The target was a colicin D immunity protein domain-containing protein from Clostridia: MDGIKFKKEILNQIRRYLKGEITKEEYYDIAEPFYSEYADCCNDEIFKNKFFETVVNACIYYIDEPGLTPEIKEKEFYKELNYAYKELEKLK

The starting design was a 64-residue minibinder: SREVEILRDIKYEALRLKILVERMHKAGELSDEEAERLLNILKPIYFGAFNAMYKAIREEKARQ

This is the structural model for those sequences.
């Protein structure tokens, strides 16, 4: 896998979630193993740093964080990944 | 496995600390320089645990 394909697939996974094709939980089942296996194929540190700033932060709405209802977690996860998509698409 | 569980916990705690640093920075409780230093420490901890966890999971699945 080359770095261009890596970035396209990262964006595709986020887009599938935003379009309602997969759930938040399905997104993490796909996205984390993919990133772990293929991120070293990508030398674009700006893209990877933006991923760390945005997509990684959204994980707080996936883990069992006390004080948040499931409804708030879903809403905030969507908002965070929507922002991440816009920022990462600028860097593709 | 116990290794996977520990790595997952390290990953999650690094994430919680990362978000705390970012919130404090946005609130003006940390300077740009302080936040940058702290995030530069947390990033390799997060990804080190993240990558090791998924490598261990893949190896366990390959043996099954």
């Amino acid at each position: 896998m080359d770095g261009i394909k890596f970035k396209k697939e990262i964006l595709n996974q986020i887009r599938r979630y935003l379009k309602g094709e997969i759930t938040k939980e399905e997104y993490y089942d796909i996205a984390e193993p993919f990133y772990s296996e293929y991120a070293d194929c990508c030398n674009d540190e700006i893209f990877k740093n933006k991923f760390f700033e945005t997509v990684v932060n959204a994980c707080i709405y996936y883990i069992d964080e006390p004080g948040l209802t499931p409804e708030i977690k879903e809403k905030e996860f969507y908002k965070e990944l929507n922002y991440a998509y816009k920022e990462l698409e600028k860097l593709k | 496995s116990r290794e996977v569980e520990i790595l997952r916990d390290i990953k999650y705690e690094a994430l919680r600390l990362k978000i705390l640093v970012e919130r404090m920075h946005k609130a003006g409780e940390l300077s740009d320089e302080e936040a940058e230093r702290l995030l530069n420490i947390l990033k390799p901890i997060y990804f080190g645990a993240f990558n090791a966890m998924y490598k261990a999971i893949r190896e366990e699945k390959a043996r099954q």

The site was largely helical. Binder helix 1 lay against target V56, N57, C59, I60 and I63, while helix 2 covered target E32, P33, Y35, S36 and N49. Both helices met target F52. All structures and changes in binding described here came from computation, not experiment. Each step mutated the running best, initially the starting design, and was compared with it.

The first step, F47S, came down to much poorer predicted binding. On helix 2, F47 had rested against target Y35 and F52, whereas serine only grazed F52. The hydrogen bonds from binder K18 to the target F52 backbone and from binder K43 to target N49 also disappeared, suggesting that nonpolar bulk here helped seat the neighbouring contacts. F47 was retained.

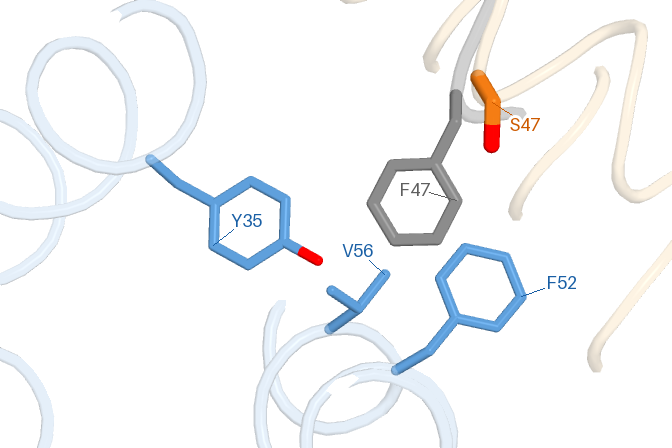
F47S, with the old side chain in gray, the new one in orange, and target Y35, F52 and V56 in blue. In every panel, a dashed line is a polar contact in that particular model; the text counts only contacts that most of the models share.

Given Y12D/N51D, the model expected improved binding. On helix 1, aspartate kept the contact that Y12 had made with target I63. On helix 2, the hydrogen bond from N51 to target S36 gave way to a marginal contact. Binder L15 gained packing against target I60, while binder K11 lost its salt bridge to target E32. These shifts did not clearly explain the gain, and neither mutation could be credited alone. The double mutant became the running best.

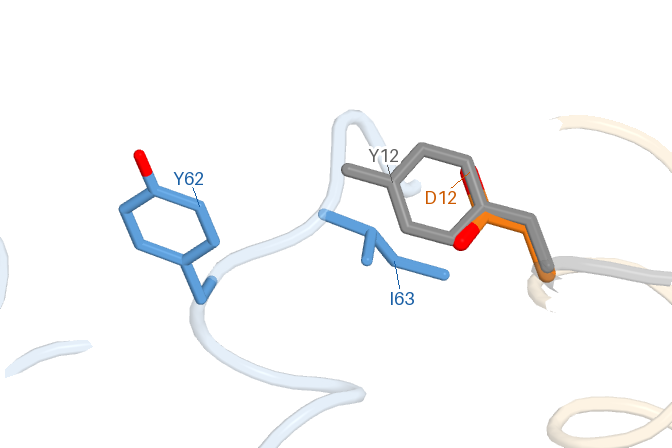
Y12D beside target Y62 and I63.

E22H registered as probably neutral for predicted affinity. Histidine preserved the hydrogen bond from this helix 1 position to target N57, so the negative charge appeared dispensable. Elsewhere, binder L15 gained contact with target I63, and binder R16 lost its salt bridge to target E65. The mutation was not carried forward.

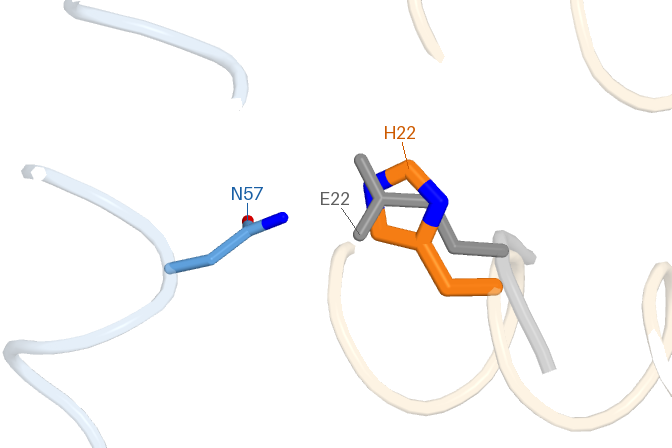
E22H beside target N57.

K18L was predicted to weaken binding greatly. From helix 1, K18 had lain against target F52 and donated hydrogen bonds to that residue's backbone and to target N57. Leucine offered hydrocarbon without a side-chain donor, a plausible reason why the variant could not be placed reliably on the target. K18 stayed.

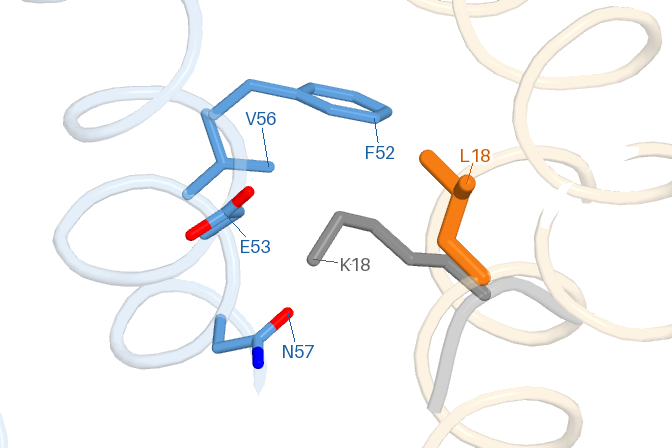
K18L laid onto the earlier design's pose, with target F52, E53, V56 and N57.

The verdict on K43L/Y54N was far poorer predicted binding. On helix 2, K43 had hydrogen-bonded to target N49 and leaned on target F52, while Y54 had covered target E32, P33 and S36 and hydrogen-bonded to E32. The mutations removed an amine and a broad ring, and no dependable binding arrangement emerged. Either loss could have been responsible, and the pair was discarded.

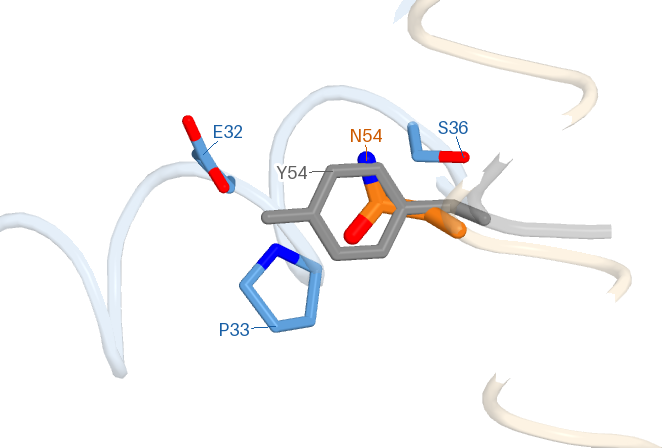
Y54N with target E32, P33 and S36.

With K43N/F50R, the model expected sharply diminished binding and left the binder's placement uncertain. Asparagine may have been too short to reproduce the lysine's contacts. Arginine put a charge where the F50 ring, also on helix 2, had lain across target E32, Y35 and S36. The two effects could not be separated, and neither mutation was kept.

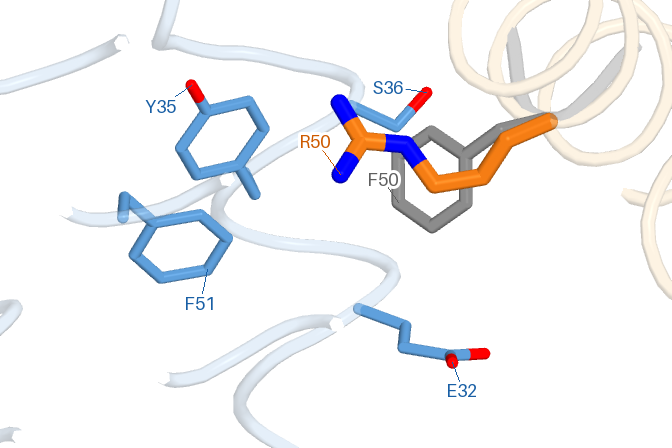
F50R laid onto the earlier design's pose, with target E32, Y35, S36 and F51.

L42F was flagged for a predicted loss of affinity. Neither leucine nor phenylalanine made lasting contact with the target from this helix 2 position, so the interface contacts did not explain the result. The running best was unchanged.

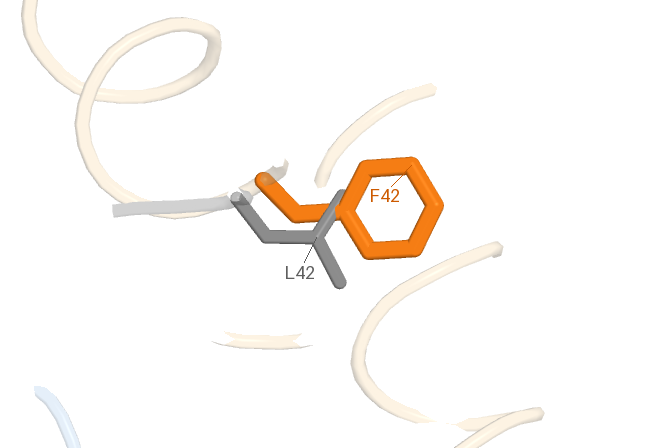
L42F, with no target residue close enough to be drawn.

K18V greatly weakened modelled binding, and no reliable complex was obtained. The short, nonpolar valine side chain could not supply the lysine's hydrogen bonds to the target F52 backbone and N57. Its low helix propensity may have added to the cost. The mutation was dropped.

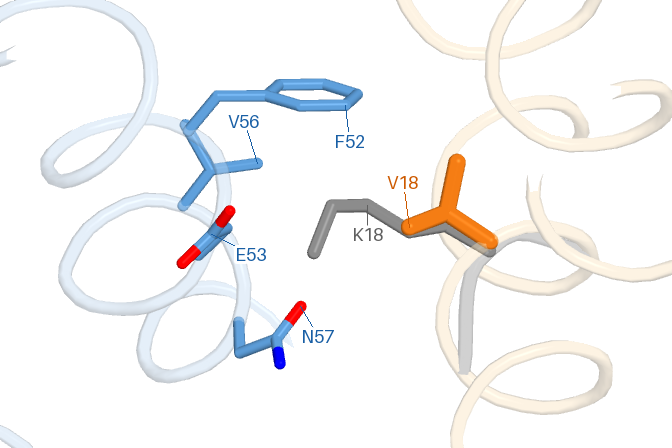
K18V laid onto the earlier design's pose, with target F52, E53, V56 and N57.

For F47L, the upshot was essentially unaffected predicted binding. Leucine gave up the contact with target Y35 but still packed against target F52. Set beside the serine result, this suggested that covering F52 mattered more than having an aromatic ring. With no clear gain, F47 remained.

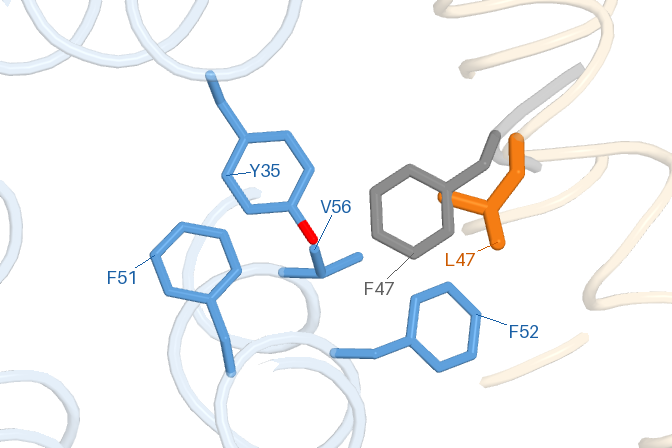
F47L with target Y35, F51, F52 and V56.

Given E22S, the model expected binding to be about unaltered. Serine scarcely reached target N57, so the glutamate's hydrogen bond apparently contributed little, perhaps because binder K18 also engaged that residue. E22 was left in place.

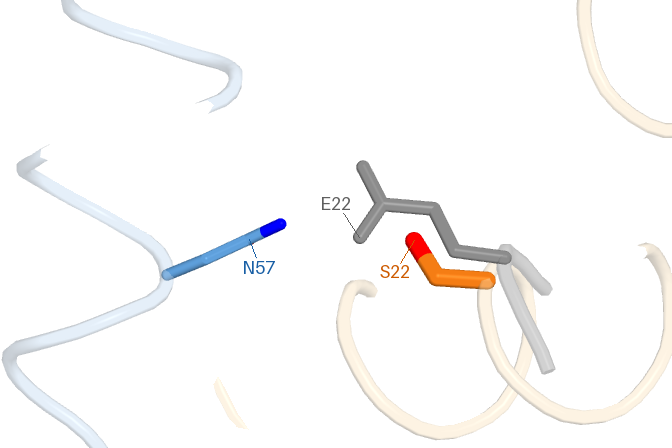
E22S beside target N57.

K43W was flagged for a large loss of predicted affinity. Tryptophan still lay against target F52, but the hydrogen bond to target N49 was gone. A larger nonpolar surface seemed unable to make up for the lysine's charged tip, and K43 was retained.

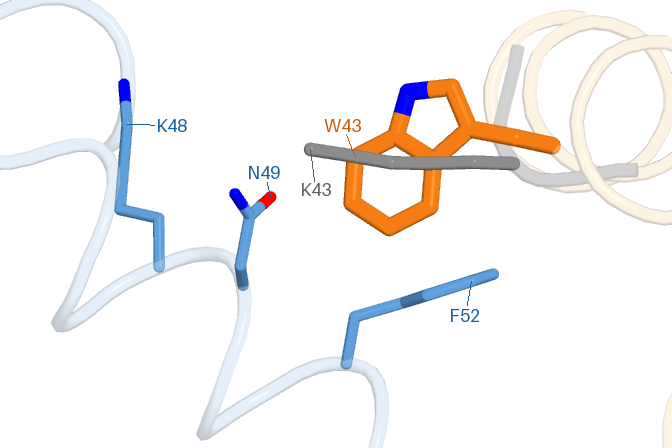
K43W with target K48, N49 and F52.

D12F/K43N weakened predicted binding severely, leaving no trustworthy placement. Phenylalanine added bulk where D12 had touched target I63, and asparagine shortened the side chain that had reached target N49 and F52. K43N had now appeared in two unfavorable pairs, which cast suspicion on it without isolating its effect. Both mutations were discarded.

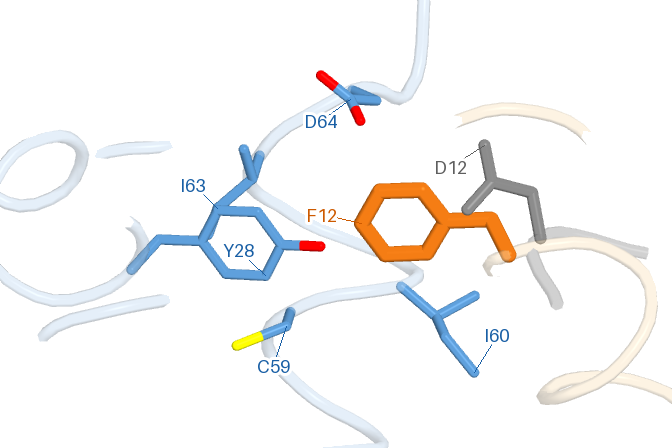
D12F with target Y28, C59, I60, I63 and D64.

The result for K18F/F50K was much poorer predicted binding, again without a well-defined complex. The pair removed the hydrogen-bonding amine at binder position 18 and put a charge in place of the ring facing target E32, Y35 and S36. Earlier K18 mutations suggested that the first change could have sufficed, so the effect of F50K remained unknown. Neither was kept.

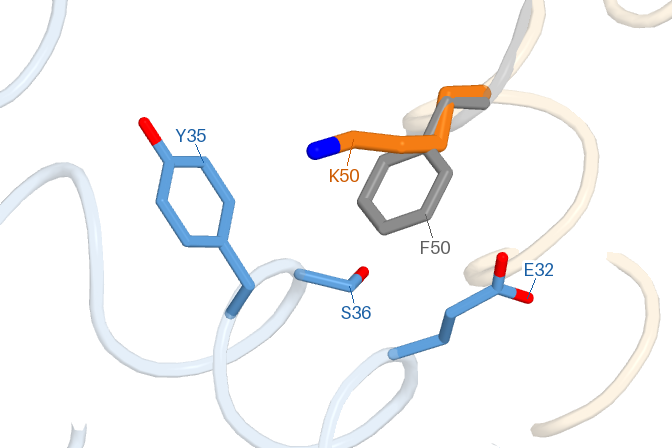
F50K laid onto the earlier design's pose, with target E32, Y35 and S36.

With K18I, the model expected greatly diminished binding and could not settle the binder on the target. Isoleucine thus behaved like leucine and valine. Since these three differ in shape and helix propensity, the missing amine and its hydrogen bonds offered the simplest shared explanation. K18 again stayed.

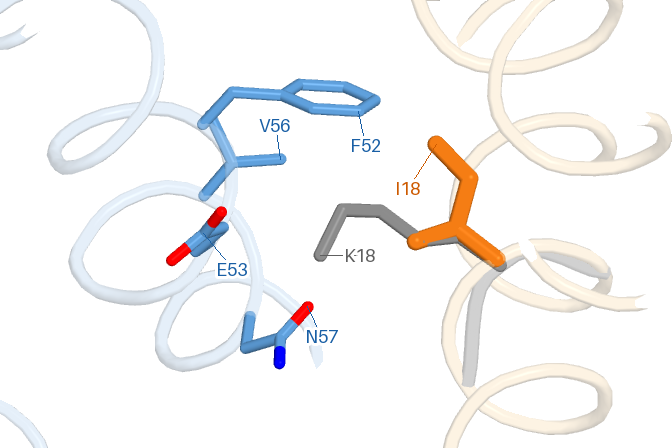
K18I laid onto the earlier design's pose, with target F52, E53, V56 and N57.

E22N/K43I registered as a large predicted affinity loss. N22 made only glancing contact with target N57, and I43 kept the packing against target F52 without the hydrogen bond to target N49. The earlier tolerance at position 22 and the resemblance to K43W pointed to K43I as the likelier cause, although it was not tested alone. The pair was set aside.

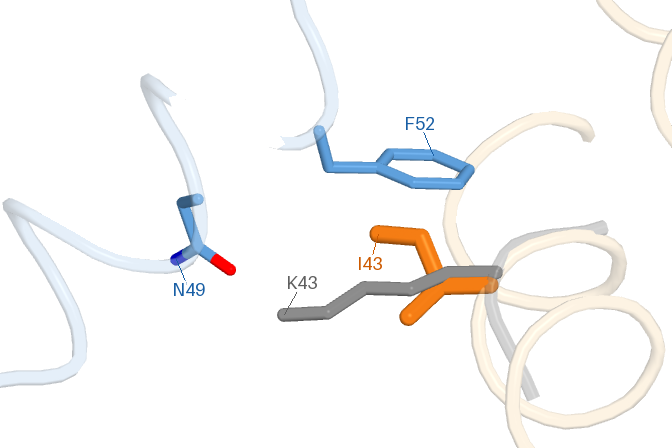
K43I with target N49 and F52.

F50L was predicted to improve binding greatly. Leucine kept the contacts with target E32 and S36 and released target Y35. Binder K11 now packed against target E32 and regained its salt bridge to it, and binder L15 reached target I63, although binder R16 lost its salt bridge to target E65. The smaller nonpolar side chain may have let helix 1 settle more snugly. This variant became the running best.

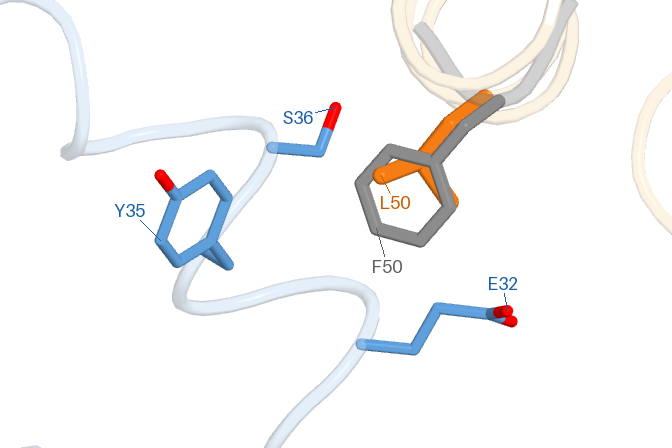
F50L with target E32, Y35 and S36.

The best design overall carried Y12D/F50L/N51D, had a confidently modelled interface, and was predicted to bind far better than the starting design: SREVEILRDIKDEALRLKILVERMHKAGELSDEEAERLLNILKPIYFGALDAMYKAIREEKARQ

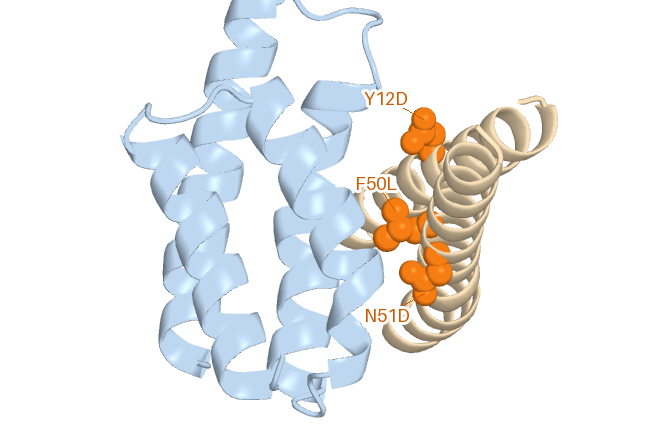
The whole final complex, with the target in pale blue, the binder in pale orange, and the side chains changed by Y12D/F50L/N51D as orange spheres.

Taken together, the predictions favored a binder that surrounded target F52 with both packing and hydrogen bonds. Binder K18 and K43 each supplied both, with K18 bonding to the target F52 backbone and N57, and K43 to target N49. Binder position 47 called for a sizeable nonpolar side chain, either phenylalanine or leucine. At binder position 50, leucine was preferred to phenylalanine, while positive charges were tried only within unfavorable pairs.

Binder L15, I19 and Y46 covered the target's nonpolar patch around V56 and I60, and binder K11 and Y54 engaged target E32, though none was mutated alone. Binder D12 and D51 were favored as a pair, with D51 hydrogen-bonding to target S36 in the final model, and position 22 tolerated histidine or serine. The changes to avoid, according to the predictions, were replacing K18 or K43, shrinking position 47 to serine, and placing phenylalanine at position 42.